Researcher: The target is 4'-phosphopantetheinyl transferase from Actinomycetes: MIEELLPDGVAAVEAFGDPPEAVLLPEEEEHVARAVDKRRREFTTGRHCARGALAKLGFPPVPLLPGPKREPGWPEGVVGSITHCNGYRAAVAARTEAVWTLGIDAEPNQPTPEGVLAAVALPREQDMVALLGGRDSSVHWDRLLFSAKESVYKSWFPLTRRWLGFEDAELVLGRDGTFTARVLVEHPVVDGRVVSGFTGRWLAREGFVVTAIAVPAR

The starting design is a 68-residue minibinder: MNLAKILKDYAGINQIPESMSNEEVVEFFKELENSEAIEEIKRDKDMTTIRLVYALVKHAEKELKKSR

This is the structural model for those sequences.
């Protein structure tokens, strides 16, 4: 499912549950030692998917420790992203020679609770969500917008090491399975490249919305 | 919006009674800043959930200021 959103060179592994063979490495166990069962399972399966993606790139099983902002600690020369929601886990990874930054997010294809859209969306984005919902009710565009903004953050943070609030990006969702994001704060320069926005792809399938950003290396 | 209910049902934060008003929830997060209690809430959550909680609390605070 998620591999359809991604260019060649990105390894993807997904799971529609928590397979019993999914295990943590000893170095990872400290990070879920006091977590509830739900969080422990999603963390374990997410790391299992990530190691599967790394194996497709030729890497041995390595620990993926959370950083200060809970980002996965990918091995040198790799960019990657992990996502989970109820009933779905996925991880993607690529070599930095092929992909500069990578971000994914999965959500249930269900409306956000009342009040949430106003907390995460700009006024123009709220108008866009309403317009799209009037044209296609099979997609919960508010939830998709949230997912796309998470993919933006996951692509942004590894490059910049900076926070990006929901108000700091303006997105346009396309019915063709595309989206664009414009960064509304000062545009940093990273590796000689201006970080001014992102483009991505999305799908709605099997009760999920899934978003992905993969920016090719130069 | 009903902030306590959203945090429980949508973000999986069970440490806040559903009976708390939006103002009380906002004060709860401010008073517990840097506390062991707030770190325990964060420990079980991924960054997506933490970002959502921050956005919800910030939005509720803005709405409370408009009503004063």
């Amino acid at each position: 499912m998620i591999e359809e959103l991604l260019p060649d060179g990105v390894a993807a592994v997904e799971a529609f549950g928590d397979p019993p063979e999914a295990v943590l490495l000893p170095e990872e166990e400290e990070h879920v030692a006091r977590a509830v069962d739900k969080r422990r399972r999603e963390f374990t399966t997410g790391r299992h998917c990530a190691r599967g993606a790394l194996a497709k790139l030729g890497f041995p099983p390595v620990p993926l420790l959370p950083g200060p902002k809970r980002e996965p600690g990918w091995p040198e020369g790799v960019v990657g992203s992990i996502t989970h929601c109820n009933g779905y886990r996925a991880a993607v990874a690529a070599r930095t020679e092929a992909v500069w930054t990578l971000g994914i997010d999965a959500e249930p294809n269900q409306p956000t609770p009342e009040g949430v859209l106003a907390a995460v969306a700009l006024p123009r984005e709220q108008d866009m969500v309403a317009l799209l919902g009037g044209r296609d009710s099979s997609v919960h565009w508010d939830r998709l917008l949230f997912s796309a903004k998470e993919s933006v953050y996951k692509s942004w943070f590894p490059l910049t090491r900076r926070w990006l609030g929901f108000e700091d990006a303006e997105l346009v969702l396309g019915r063709d399975g595309t989206f664009t994001a414009r960064v509304l704060v000062e545009h940093p320069v990273v590796d000689g490249r201006v970080v001014s926005g992102f483009t991505g792809r999305w799908l709605a399938r099997e009760g999920f919305v899934v978003t992905a950003i993969a920016v090719p290396a130069r | 919006m009903n902030l306590a209910k959203i945090l429980k049902d949508y973000a999986g934060i069970n440490q806040i009674p559903e009976s708390m008003s939006n103002e009380e929830v906002v004060e709860f997060f401010k008073e517990l800043e840097n506390s062991e209690a707030i770190e325990e809430i964060k420990r079980d959550k991924d960054m997506t959930t933490i970002r959502l909680v921050y956005a919800l609390v910030k939005h509720a605070e803005k709405e409370l200021k408009k009503s004063r």

Where does it sit?

Modeller: The structures and binding outcomes here all come from computation, with nothing measured. The binder's fourth helix lies along target residues F146, Y153, W163 and F166, an aromatic surface beside the acidic E150. Its first helix meets the target around P113 and V116. The end of its third helix and the following loop face a largely basic region containing target R34, K69 and R70.

Researcher: Assuming the M1Q variant were built, would it beat the starting design at binding the target?

Modeller: Probably not; they are predicted to be even. Glutamine rests against target G115 as methionine does, suggesting that this terminal position doesn't need a hydrophobic side chain. The starting design remains the incumbent.

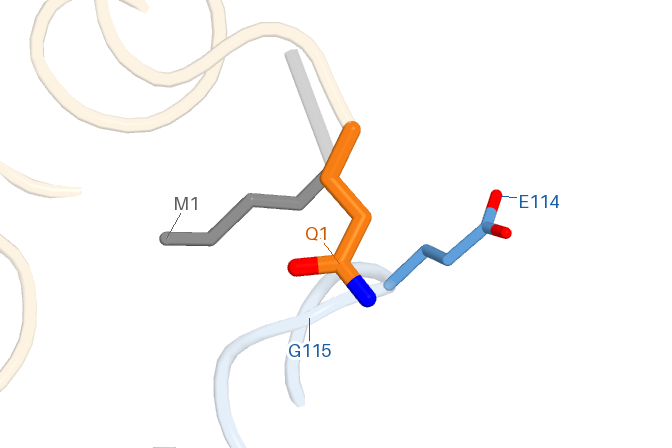
M1Q beside target E114 and G115, with the old side chain gray, the new one orange and target residues blue. Here and below, any dashes link polar atoms that lie close in one sampled model; the description keeps to bonds found in a majority of the models.

Researcher: In what direction, if any, would Y10H with L56Q move binding?

Modeller: Downward, in the prediction. In the first helix, Y10 lies against target P113, V116 and R143 and hydrogen-bonds to R143, whereas histidine keeps only P113. In the fourth helix, glutamine merely grazes target V116, which leucine packs against. Shorter reach at one position and added polarity at the other could each contribute.

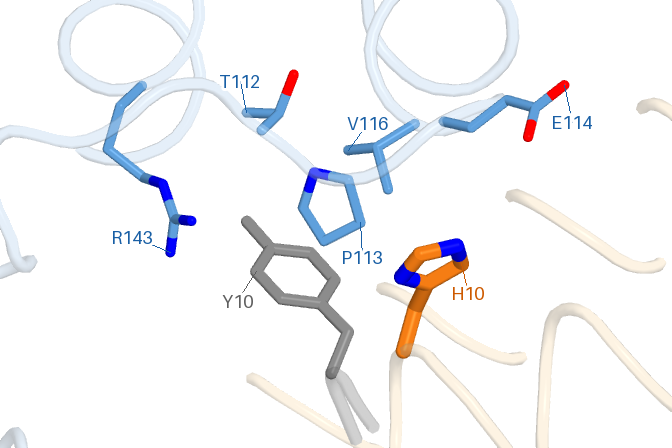
Y10H with target P113, V116 and R143.

Researcher: Does K45Q with R51E confer improved recognition of the target?

Modeller: No, modelled recognition worsens greatly. Loop position 45 hardly engages the target either way. R51, in the fourth helix, lies among target Y153, W163 and F166, forms a salt bridge with E150 and hydrogen-bonds to the L164 backbone. Glutamate keeps the aromatic contacts but loses the polar links and brings negative charge near target E150. That is the likelier cause, though the replacements aren't separated.

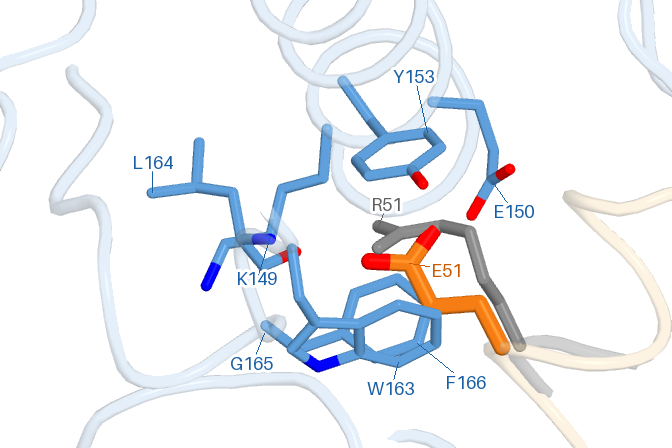
R51E among target E150, Y153, W163, L164 and F166.

Researcher: What's the binding verdict on R43E with L56W?

Modeller: Unfavorable: weaker binding is expected. Position 43, in the third helix, gives up packing against target R34 and makes a backbone hydrogen bond to R70. Tryptophan at 56 reaches target A119 as well as V116, but binder I6 and Y10 lose their hold on V116. The large ring may crowd the first helix, although either replacement could be responsible.

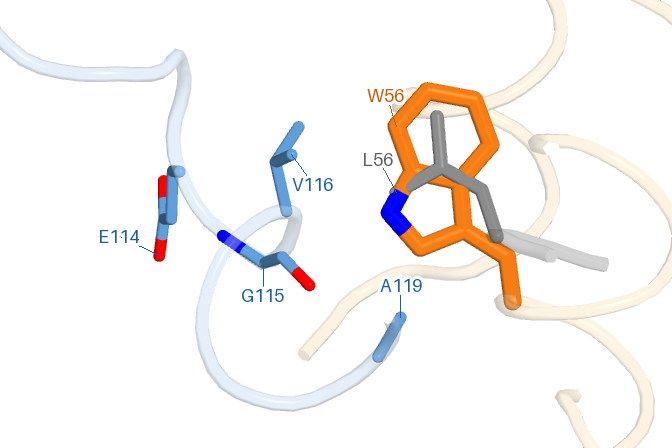
L56W near target V116 and A119.

Researcher: If a variant with D46S and M47E were built, would it beat the incumbent?

Modeller: Most likely, yes, by the prediction, and both replacements carry forward. Loop residue D46 hydrogen-bonds to target H84 but sits near the acidic target E42; serine only brushes them. In the fourth helix, M47 packs against target K69 and R70, which glutamate touches lightly. Despite these looser contacts, removing a repulsion and placing an acid near basic residues plausibly improves the charge match. Binder D44 and K45 also gain hydrogen bonds involving backbone, to target V36 and R70 respectively.

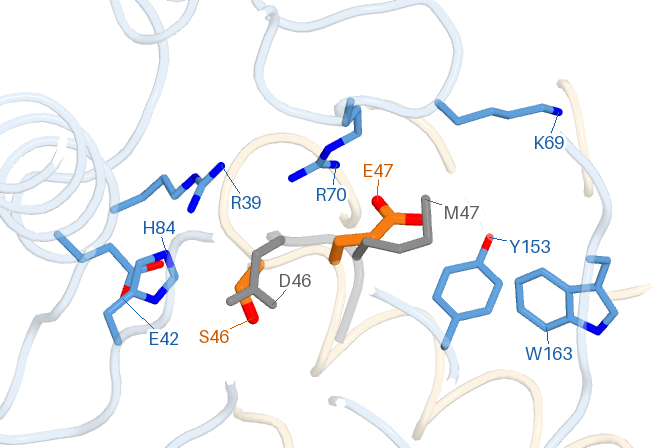
D46S and M47E with target E42, K69, R70 and H84.

Researcher: Which way, if any, would S46W with R51E shift binding?

Modeller: Steeply downward, as computed. The model finds no reliable placement for this binder, so there are no new contacts to interpret. Losing the salt bridge to target E150 is again a reasonable suspect, and a bulky residue in the loop may add to the harm.

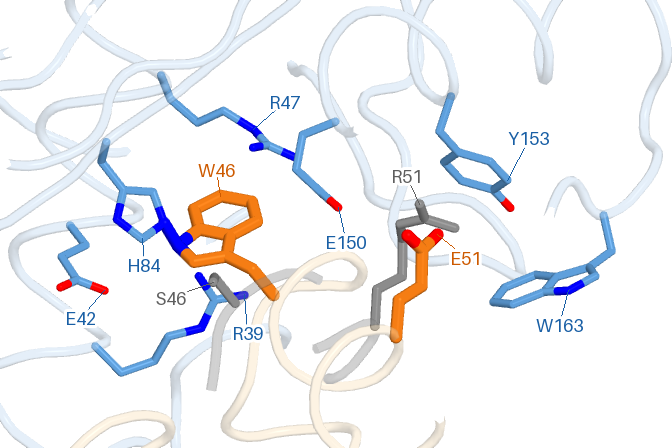
S46W and R51E with target R39, E42, H84, E150 and Y153.

Researcher: Does L52V improve recognition?

Modeller: No, predicted recognition is far worse. L52, in the fourth helix, sits against target F146. Valine touches target V116 and F166 too, yet binder Y10 loses target R143, and binder R51 no longer packs against E150. The shorter, beta-branched side chain may seat the helix differently, at the expense of contacts elsewhere.

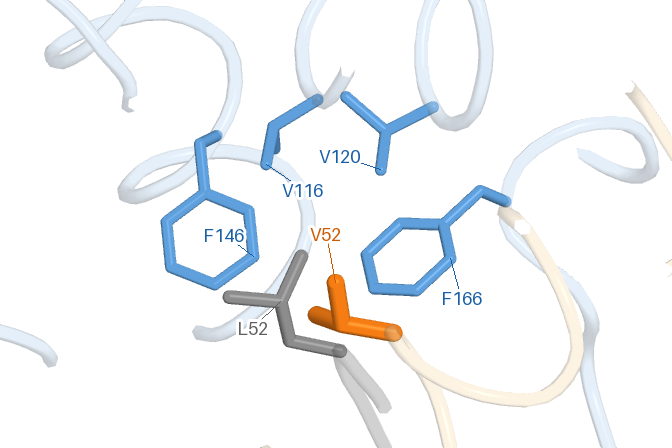
L52V among target V116, V120, F146 and F166.

Researcher: What's the verdict on M1L with E47K?

Modeller: Unfavorable: modelled binding weakens. Position 1 loses an already faint contact with target G115. Lysine at 47 makes only glancing contacts, as glutamate does, but puts positive charge beside target K69. Repulsion is a plausible explanation, though M1L can't be excluded.

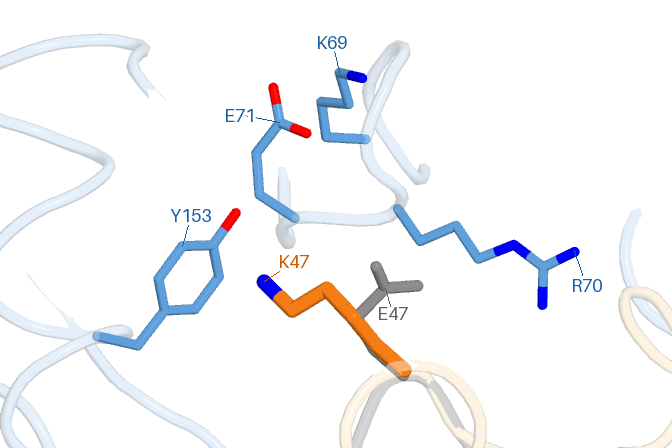
E47K near target K69, R70, E71 and Y153.

Researcher: Would an R43W variant outdo the incumbent?

Modeller: Probably not; it is predicted to fall short. R43 packs against target R34 and A35 despite the neighbouring positive charge, while tryptophan only skims A35 and V36. Binder K42 also loses its backbone hydrogen bond to target R70. Arginine's long, flexible chain seems to fit here better than a rigid ring.

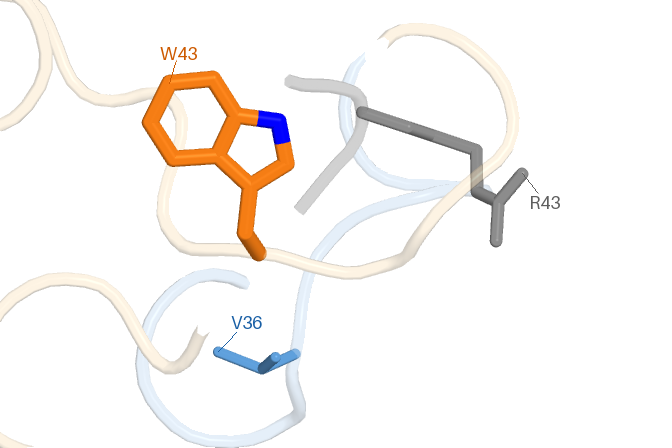
R43W near target V36, with the old binder laid onto the new pose.

Researcher: In what direction would R43V with S46Q move binding?

Modeller: Far downward, the model predicts. Valine lacks arginine's contacts with target R34 and A35, and binder D44 lets go of target V36. Glutamine at 46 settles against target R70 and binder E47 gains a hydrogen bond to target Y153. The region appears to rearrange unprofitably, with neither replacement singled out.

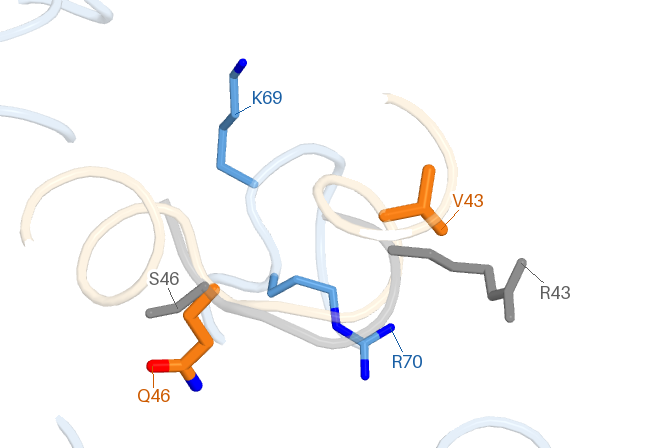
R43V and S46Q near target K69 and R70, with the old binder laid onto the new pose.

Researcher: Does R51W confer better recognition?

Modeller: No, computed recognition worsens sharply. Tryptophan keeps the aromatic neighbours and the hydrogen bond to the target L164 backbone, and even adds contact with target K149. It cannot form the salt bridge to E150, however. As a lone replacement, it suggests that filling this space is no substitute for pairing the charge.

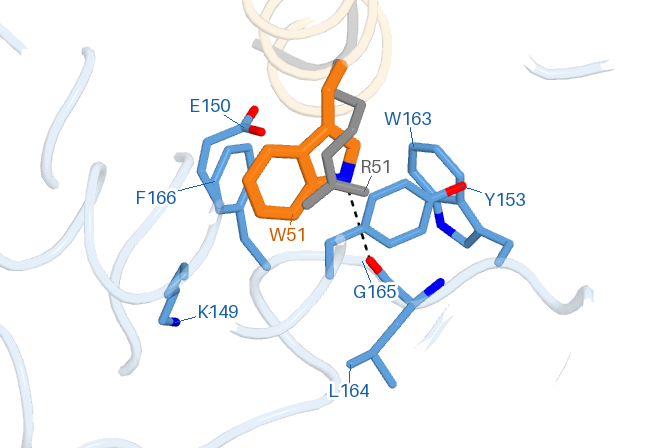
R51W among target K149, E150, Y153, W163, L164 and F166.

Researcher: What's the binding verdict on D44N with R68Q?

Modeller: Favorable: stronger binding is predicted, and this variant becomes the incumbent. At the end of the third helix, asparagine keeps aspartate's packing and hydrogen bond to the backbone of target V36. Terminal position 68 has no lasting target contact either way, and binder I6 regains target V116. These contacts don't clearly explain the gain or say which replacement supplies it.

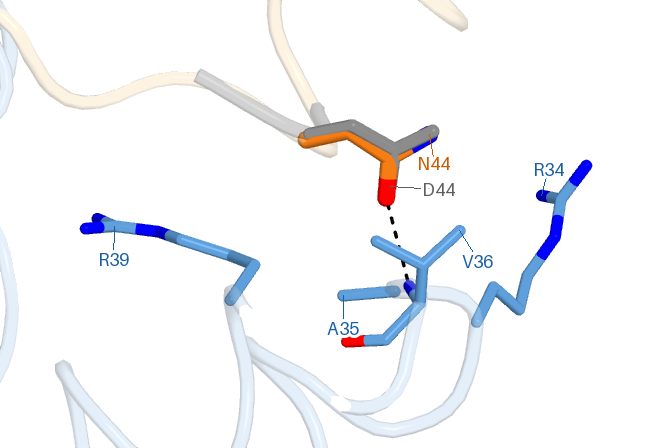
D44N beside target R34, A35, V36 and R39.

Researcher: Assuming I50L were built, would it beat that incumbent?

Modeller: Most likely, yes; predicted binding improves, so it is kept. In the incumbent, I50 in the fourth helix has no steady partner on the target. Leucine reaches target R70, and binder Y54 returns to target W163. Moving the branch farther from the backbone may help it lie along arginine's hydrocarbon stem, and leucine also generally suits helices better.

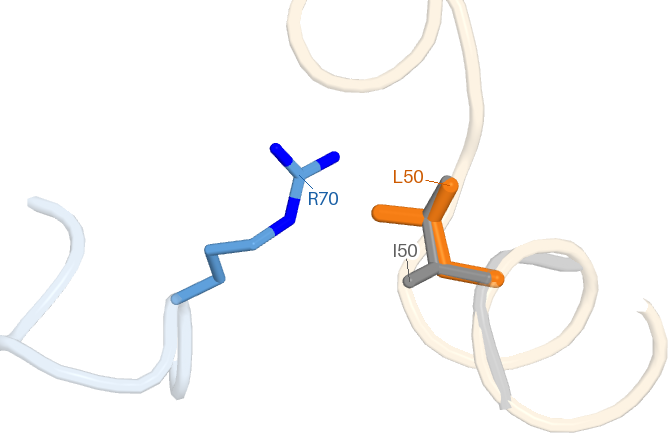
I50L beside target R70.

Researcher: Where would K45L with L52Y take binding?

Modeller: A long way down, in the model. Position 45 keeps its backbone hydrogen bond to target R70. Tyrosine at 52 retains target F146 and adds V116, but binder Y10 loses V116 and binder Y54 loses W163. With the valine result, this hints that position 52 needs leucine's particular shape, though K45L may contribute.

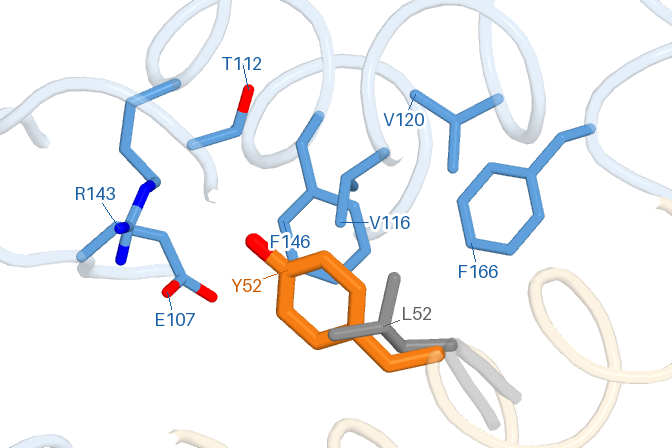
L52Y among target V116, V120, R143, F146 and F166.

Researcher: Does I6A with Y54W improve recognition of the target?

Modeller: No, recognition is expected to worsen. In the first helix, alanine scarcely reaches target V116, which isoleucine packs against. In the fourth, tryptophan fails to keep tyrosine's contact with target W163. Either loss of packing could account for the decline.

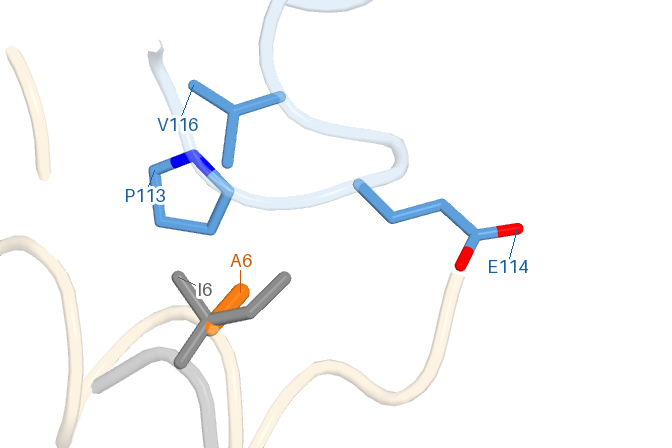
I6A near target P113, E114 and V116.

Researcher: What's the verdict on K42Q with E47I?

Modeller: Indifferent: no real change is predicted, and the incumbent stays. Binder position 42, in the third helix, bonds to target R70 through backbone, which glutamine preserves. Position 47 trades the salt bridge it now makes with R70 for packing against the same residue, so one interaction may compensate for the other.

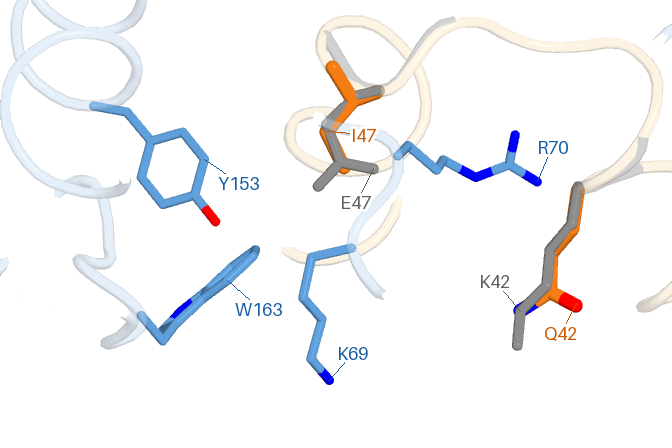
K42Q and E47I with target K69, R70, Y153 and W163.

Researcher: Would a variant with K45R and R51K beat the incumbent?

Modeller: Probably not; the prediction has it falling short. Position 45 again keeps its backbone bond to target R70. Lysine at 51 retains the aromatic contacts and the bond to target L164 but loses E150, while binder L50 and Y54 lose their packing. Positive charge alone seems insufficient without arginine's reach and broad guanidinium group, though R51K isn't isolated.

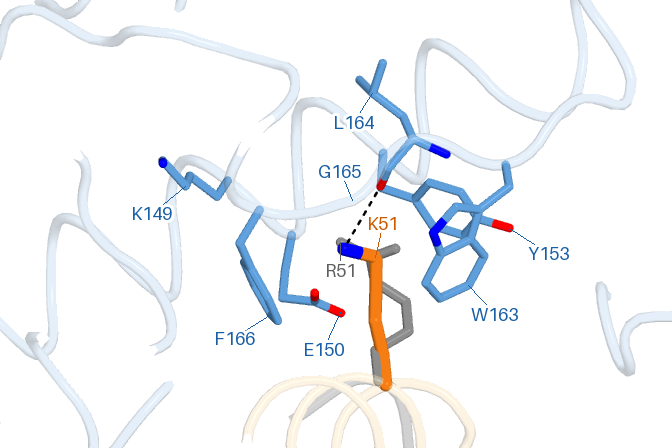
R51K among target E150, Y153, W163, L164 and F166.

Researcher: Which design is best overall?

Modeller: The one carrying D44N, D46S, M47E, I50L and R68Q. It is predicted to bind far better than the start, with a confidently modelled interface: MNLAKILKDYAGINQIPESMSNEEVVEFFKELENSEAIEEIKRNKSETTLRLVYALVKHAEKELKKSQ

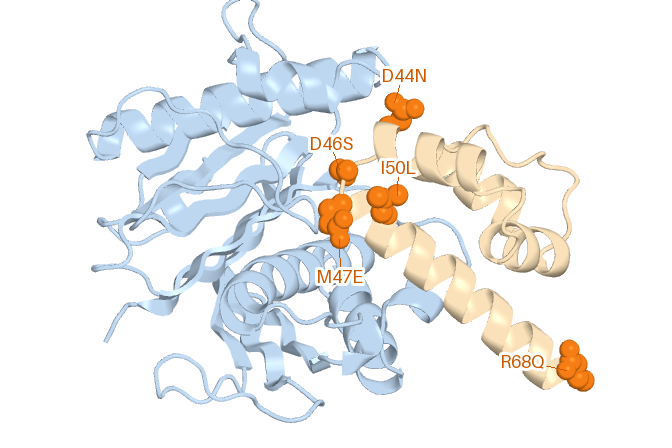
The final complex, with the target pale blue, the binder pale orange and the side chains that differ from the start as orange spheres.

Researcher: What does this target want from a binder?

Modeller: The predictions favor a fourth helix with arginine at 51, pairing with target E150 amid the aromatic residues, and leucine at 52 against target F146. They also favor leucine at 50 against target R70 and, in the third helix, arginine at 43 along target R34 and A35. Each has support from a lone replacement.

Paired replacements give less certain guidance. They favor keeping binder I6, Y10 and L56 around target V116, and Y54 against target W163. They also point to a small, neutral residue at 46, glutamate or isoleucine over lysine at 47, and asparagine at 44 together with glutamine at 68. Binder positions 1 and 42 appear to tolerate glutamine.

The predictions argue against losing the salt bridge at 51, changing the size of 52, or putting tryptophan at 43, and more tentatively against tryptophan at 46, 54 or 56. A replacement that touches more of the target can still weaken modelled binding, so check what the rest of the interface gives up.